The target was a transport-associated OB type 2 domain-containing protein from Gammaproteobacteria, or possibly one domain of it: MNNLPDVGERISAGESASIENTHTAKLSISLFCGDACRVDIDLGPGQVLEFTAGNSDAKVVLHHGDPANLLIIKPESAS

The starting design was an 80-residue minibinder: SIPMLYIIFRPQLKDGEVTANYVRAFTERKDAEIEVKILNKEAEDDPDIMYVLEAVSNFEQIRAAQARLKREFEEYLKAQ

In silico complex, binder last:
Amino acid sequence: MNNLPDVGERISAGESASIENTHTAKLSISLFCGDACRVDIDLGPGQVLEFTAGNSDAKVVLHHGDPANLLIIKPESAS
Amino acid sequence: SIPMLYIIFRPQLKDGEVTANYVRAFTERKDAEIEVKILNKEAEDDPDIMYVLEAVSNFEQIRAAQARLKREFEEYLKAQ
């Protein structure tokens, strides 16, 4: 069993994602990386973080507010 | 292993204030090192553009890196 939470948006090993705060206020998120890493990050209004997972799956968790305000886009062929 | 997040910051003067916003994050150091070299190579002709890679494991380290980069970039601008 890995340490990734049951909730949040998964970013698979080797995958990149654009993580955007579309809200007018700051959002606080956690990146859960592999088995042992949790890094808490603030995103200011409209701030975008480009994230690349390495050898292990990751998850993005929004701690407060409406999850519709956290836009996560993966550059994958979705068709 | 010791899990770290590798973040690329861009210190810049914007609207009269120096900030050091993070623009990229990686879980692998090798990927981050490649990217920061590419970014700085592309910016080599513009002394107002620079990128700095930092390894962090928590929010306090992110804030500390931002504060240090803000201070250092303010000093750089004064020397211009």
């Amino acid at each position: 069993m890995n340490n990734l939470p049951d909730v949040g948006e998964r970013i698979s090993a080797g995958e990149s994602a654009s993580i955007e705060n579309t809200h007018t206020a700051k959002l606080s998120i956690s990146l859960f990386c592999g088995d042992a890493c949790r890094v808490d990050i603030d995103l200011g209004p409209g701030q975008v973080l480009e994230f690349t997972a390495g050898n292990s799956d990751a998850k993005v968790v929004l701690h407060h507010g409406d999850p519709a305000n956290l836009l996560i886009i993966k550059p994958e062929s979705a068709s | 292993s010791i899990p770290m997040l590798y973040i690329i910051f861009r210190p810049q003067l914007k609207d009269g204030e120096v900030t050091a916003n993070y623009v990229r994050a990686f879980t692998e150091r090798k990927d981050a090192e490649i990217e920061v070299k590419i970014l700085n190579k592309e910016a080599e002709d513009d002394p107002d553009i620079m990128y700095v890679l930092e390894a962090v494991s928590n929010f306090e380290q992110i804030r500390a890196a931002q504060a240090r980069l803000k201070r250092e970039f303010e000093e750089y601008l004064k020397a211009q």

The site centred on two stretches of target strand, Cys37 to Asp42 and Gln47 to Ala53. The binder's second strand paired with the latter through backbone hydrogen bonds from Val23, Ala25 and Thr27 to target Glu50 and Thr52. Binder Leu5 rested on a hydrophobic patch of target Leu31, Val39 and Phe51, while the binder's second helix faced the acidic Asp40 and Asp42. Every structure and binding outcome here was computed, and none was measured.

The first candidate carried p.Arg24Pro, replacing a second-strand arginine that lay against target Glu50. In silico, its affinity declined relative to the baseline, meaning the best design so far. No reliable bound arrangement emerged. Proline lacks an amide hydrogen and restricts the backbone, so it probably disturbed the middle of the paired strand. Arg24 stayed.

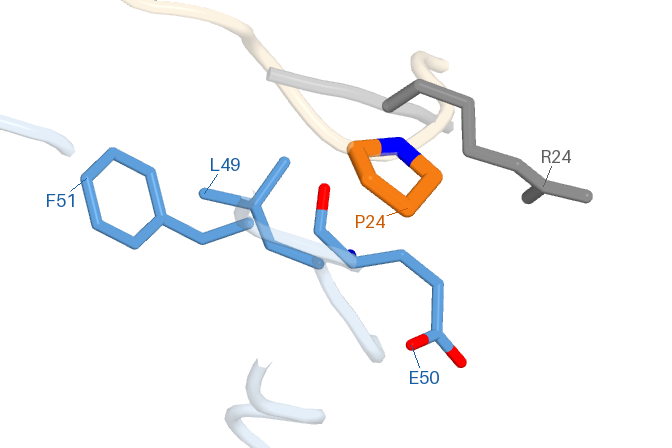
The p.Arg24Pro variant laid onto the baseline's pose near target Leu49, Glu50 and Phe51, with the old side chain gray, the new one orange and target residues blue. These views use one predicted model apiece and draw its polar contacts as dashes; the text follows the consensus of the predictions, so the two can differ.

In the second helix, p.Phe59Thr replaced a ring that touched target Asp40 and Asp42. The computed call was far better, and this candidate became the baseline. Thr59 kept contact with Asp40 and hydrogen-bonded to its backbone. Binder Ile62 also reached target Val39, while binder Tyr22 lost its packing against Gln47. A small hydroxyl-bearing side chain likely suited this polar strand edge better than a bulky hydrophobe.

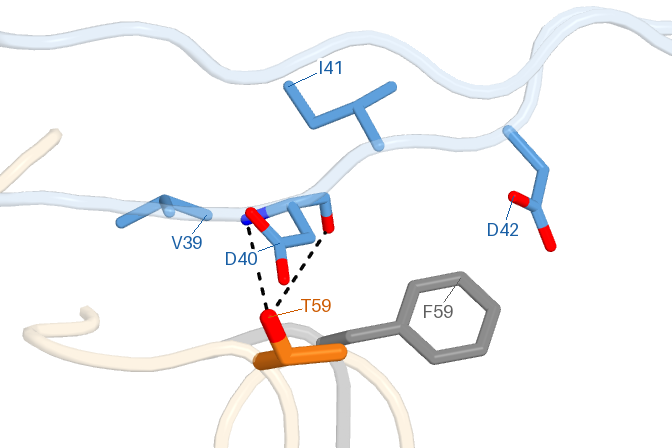
The p.Phe59Thr replacement beside target Val39, Asp40, Ile41 and Asp42.

Next, p.Thr59Glu replaced that threonine, with its bond to the target's Asp40 backbone. This binder was predicted to engage the target less tightly than the baseline did. Glu59 still touched Asp40, but the hydrogen bond was gone and two negative charges now sat close together. Both changes plausibly hurt, and Thr59 was retained.

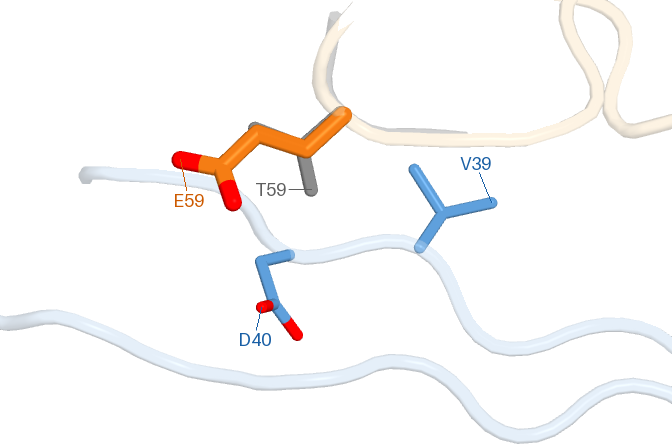
The p.Thr59Glu replacement beside target Val39 and Asp40.

The replacement p.Val23Trp altered a strand residue whose backbone paired with target Glu50. The modelled verdict was reduced binding, so valine remained. The backbone bond survived, and the contacts did not explain the decline.

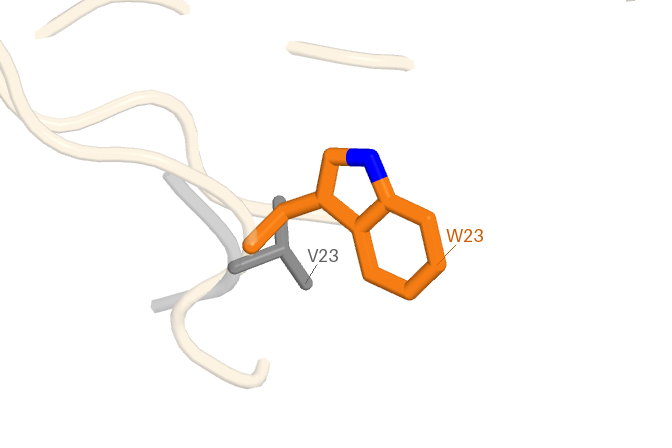
The p.Val23Trp replacement, with no target residue close enough to be drawn.

At the same Glu50-paired position, p.Val23Arg introduced a long, charged side chain. Its predicted affinity was on par with the baseline, which was kept. The backbone bond again persisted, and binder Tyr22 regained its packing against target Gln47. Arginine formed no salt bridge with Glu50, suggesting that this position met the target mainly through its main chain.

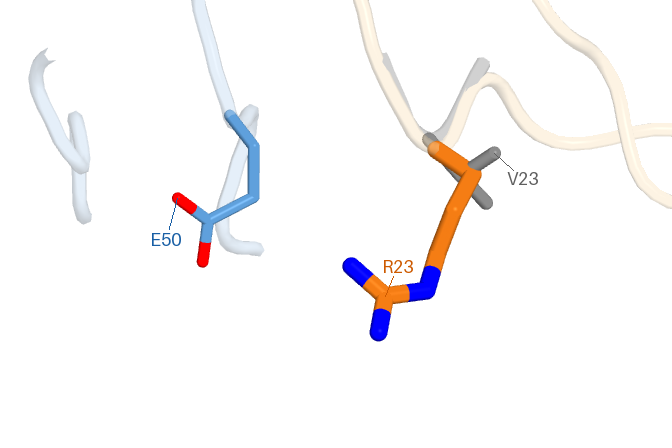
The p.Val23Arg replacement near target Glu50.

Back in the second helix, p.Ile62Arg replaced an isoleucine that leaned on target Val39. The prediction came out far better, and the replacement joined Thr59 in the baseline. Arg62 preserved the Val39 contact and added a hydrogen bond to the backbone of target Asp40. Binder Val56 also met Val39, while binder Pro3 left Cys37. Arginine apparently did two jobs, packing with its aliphatic stem and donating a hydrogen bond with a tip whose charge suited the acidic surroundings.

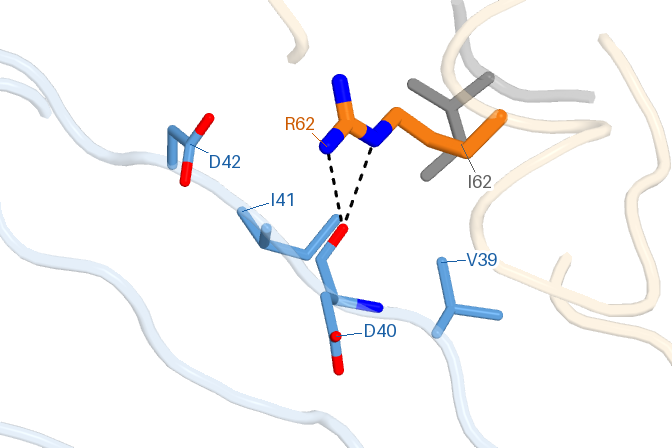
The p.Ile62Arg replacement with target Val39, Asp40, Ile41 and Asp42.

With p.Tyr22Phe, a second-strand residue lost its hydroxyl. The tyrosine had touched target Ile41 and Asp42, hydrogen-bonded to the Asp42 backbone, and used its own backbone to bond with Gln47. The candidate was expected to bind less tightly than the baseline and was set aside. Phe22 kept the Ile41 and Gln47 interactions but lost those with Asp42. Target Phe51 gained contact with binder Ala25 and lost it with Leu5. Perhaps a large ring fitted poorly here without a hydroxyl to anchor it.

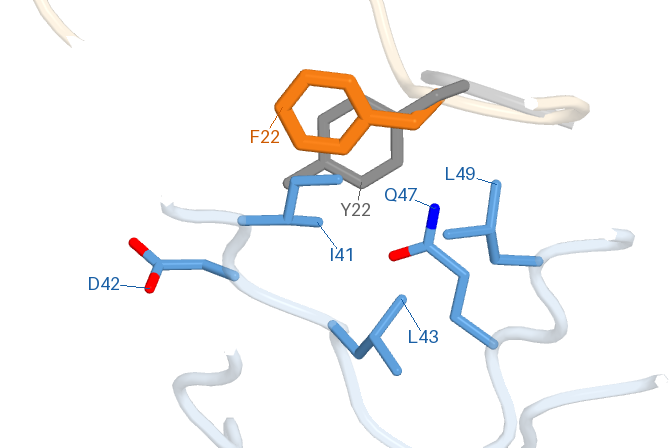
The p.Tyr22Phe replacement among target Ile41, Asp42, Leu43, Gln47 and Leu49.

The replacement p.Tyr22Pro removed the whole aromatic side chain from its place against target Ile41 and Asp42. The computed verdict was improved binding, and Pro22 entered the baseline. Like phenylalanine, proline kept Ile41 and Gln47 and gave up Asp42, so the bond to Asp42 was evidently dispensable. Its neighbours also adjusted: binder Asn21 met target Gln47, Arg24 formed a salt bridge with Glu50, and Ala25 traded Leu49 for Phe51. A compact, rigid residue just before the paired segment may have seated the strand more favorably.

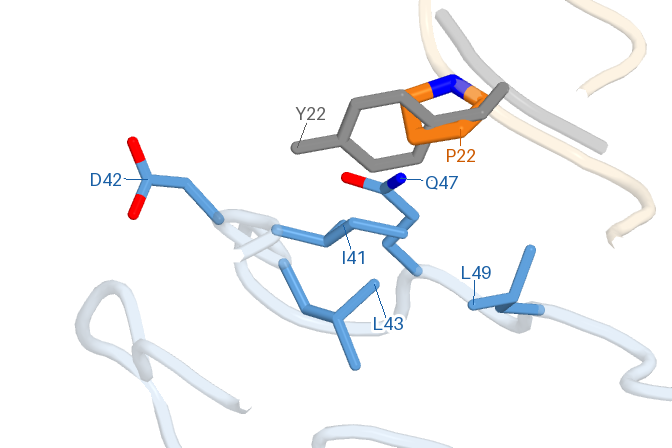
The p.Tyr22Pro replacement among target Ile41, Asp42, Leu43, Gln47 and Leu49.

One position earlier, p.Asn21Thr replaced the asparagine now resting on target Gln47. In silico, affinity matched the baseline, and Asn21 stayed. Threonine made the same contact, so either small polar residue seemed adequate.

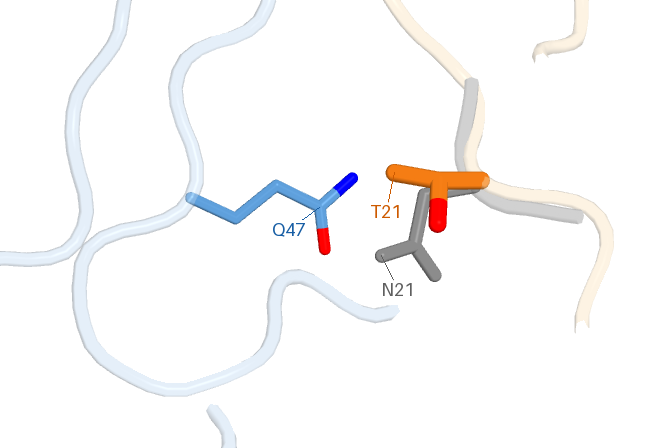
The p.Asn21Thr replacement next to target Gln47.

In the loop before the second helix, p.Asn58His changed a residue that only grazed target Arg38 and Val39. The modelled call was no difference, and the baseline stood. Histidine remained just as peripheral, which probably explained the tolerance. Binder Thr27 lost contact with target Cys33 at no evident cost.

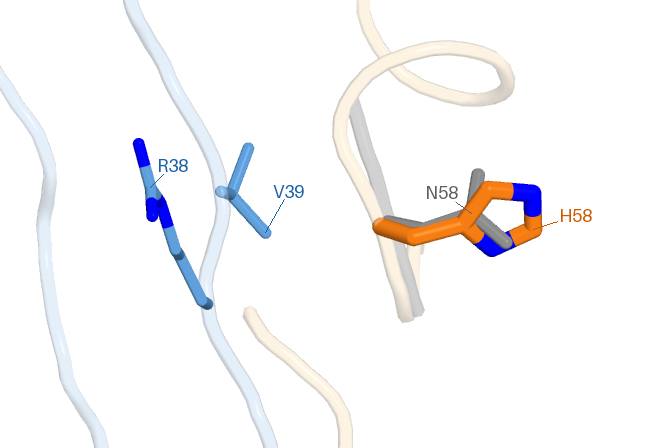
The p.Asn58His replacement near target Arg38 and Val39.

Another loop replacement, p.Met4Arg, involved a methionine at the fringe of target Cys33 and Cys37. This binder was predicted to engage the target as tightly as the baseline did and was not carried forward. Arginine likewise only brushed the cysteines, apparently finding no partner for its charge.

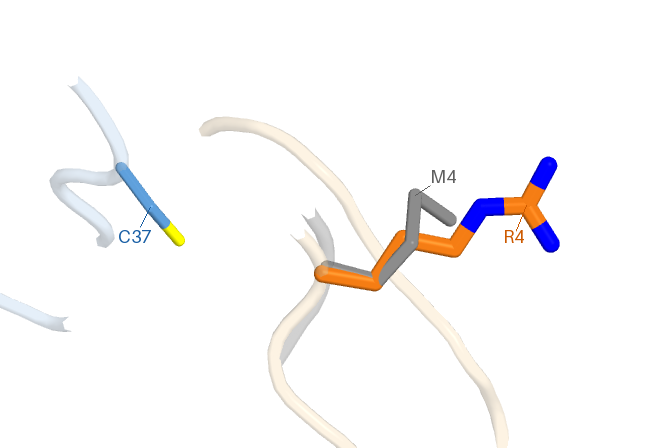
The p.Met4Arg replacement near target Cys37.

The candidate with p.Asn58Tyr put a large aromatic group where asparagine had skimmed target Arg38 and Val39. The predicted verdict was greatly reduced binding, and it was dropped. Tyr58 pressed against Arg38, and binder Leu5 reached target Cys37. However, binder Thr59 lost both its packing and its hydrogen bond with Asp40, and binder Glu28 lost its bond to Asn55. The new contacts seemed to come at the expense of more valuable ones.

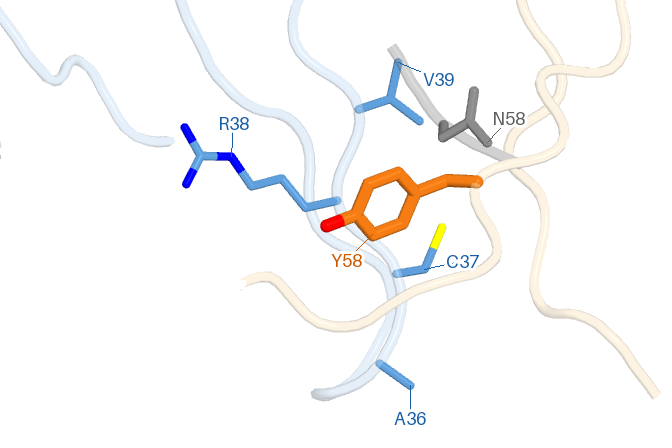
The p.Asn58Tyr replacement with target Ala36, Cys37, Arg38 and Val39.

The replacement p.Pro47Gly changed a binder loop residue that had no lasting contact with the target. Computed affinity was level with the baseline, so proline stayed. Glycine made no steady contact either, consistent with a position outside the interface, although binder Thr27 slipped off target Cys33.

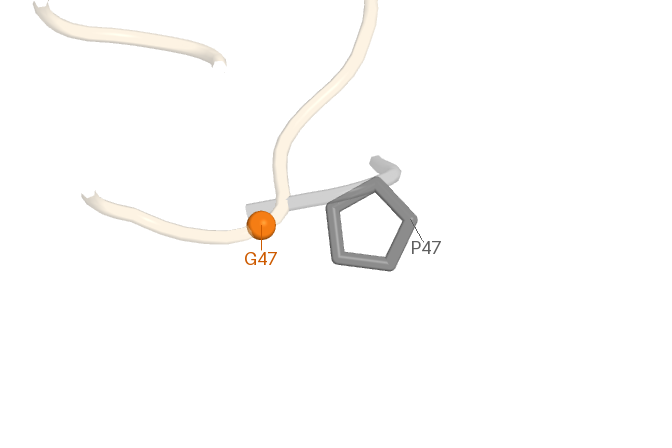
The p.Pro47Gly replacement, with no target residue near enough to be shown.

On the second strand, p.Arg24Asn removed the arginine that lay against target Glu50 and formed a salt bridge with it. The in silico call was no difference, leaving the baseline unchanged. Asn24 made only glancing contact with target Leu49 and Glu50. The salt bridge therefore appeared to add little, as often happens when water competes for charged groups.

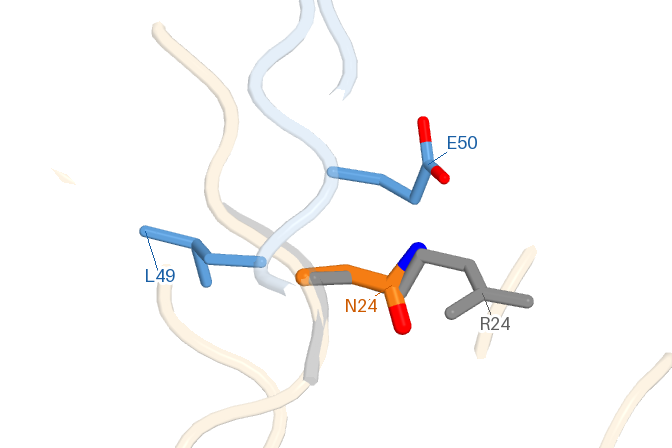
The p.Arg24Asn replacement beside target Leu49 and Glu50.

With p.Asn58Ile, a branched hydrophobe replaced the loop asparagine that lightly touched target Arg38 and Val39. This binder was modelled as holding the target far less tightly than the baseline did and was discarded. Ile58 made a backbone-to-backbone hydrogen bond with Arg38, and binder Leu5 met Cys37. Meanwhile, binder Thr59 lost its bond to target Asp40, Arg62 left Val39, and Asn21 left Gln47. As with tyrosine, closer engagement of Arg38 probably pulled the neighbouring helix out of position.

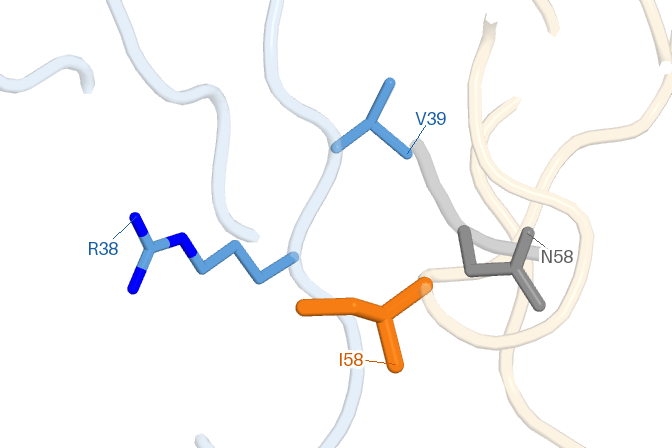
The p.Asn58Ile replacement near target Arg38 and Val39.

The replacement p.Asn58Asp exchanged the same asparagine, on the margin of target Arg38 and Val39, for its acidic counterpart. The computed verdict was unchanged binding, and Asn58 remained. Aspartate stayed at the margin and formed no salt bridge with Arg38. Its similar shape likely left the loop undisturbed.

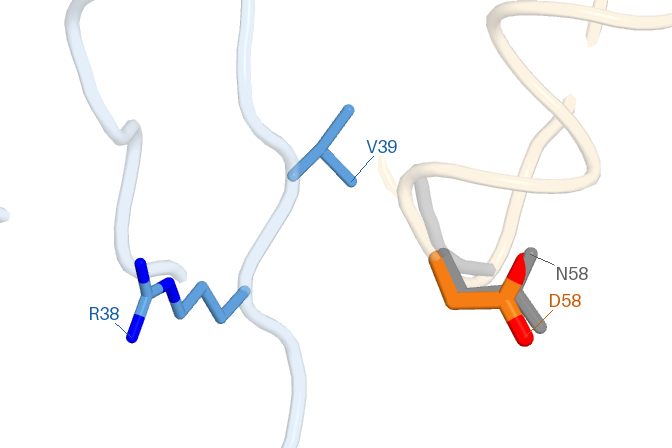
The p.Asn58Asp replacement near target Arg38 and Val39.

The best design overall carried p.Tyr22Pro/p.Phe59Thr/p.Ile62Arg and was predicted to bind far better than the start, with a confidently modelled interface: SIPMLYIIFRPQLKDGEVTANPVRAFTERKDAEIEVKILNKEAEDDPDIMYVLEAVSNTEQRRAAQARLKREFEEYLKAQ

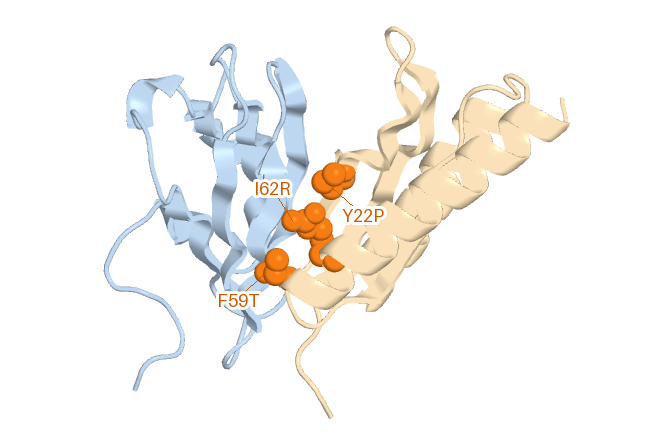
The whole final complex, with the target pale blue, the binder pale orange and the side chains of p.Tyr22Pro/p.Phe59Thr/p.Ile62Arg as orange spheres.

Against this target, the predictions favored a binder strand whose backbone at positions 23, 25 and 27 paired with target Glu50 and Thr52, alongside a hydrophobic Leu5 covering the patch around Val39 and Phe51. At binder position 22, against target Ile41, they preferred proline to tyrosine and tyrosine to phenylalanine. In the helix, they favored hydrogen-bond partners for the target's Asp40 backbone: a small, neutral threonine at 59 and an arginine at 62, which in the final model also packed against Val39 and formed a salt bridge with Asp42.

The predictions disfavored proline at binder position 24, tryptophan at 23 and a negative charge at 59. Position 58 was best left only lightly engaged, with asparagine, aspartate or histidine, since tyrosine and isoleucine each gained a contact there while Thr59 lost its hydrogen bond to the target.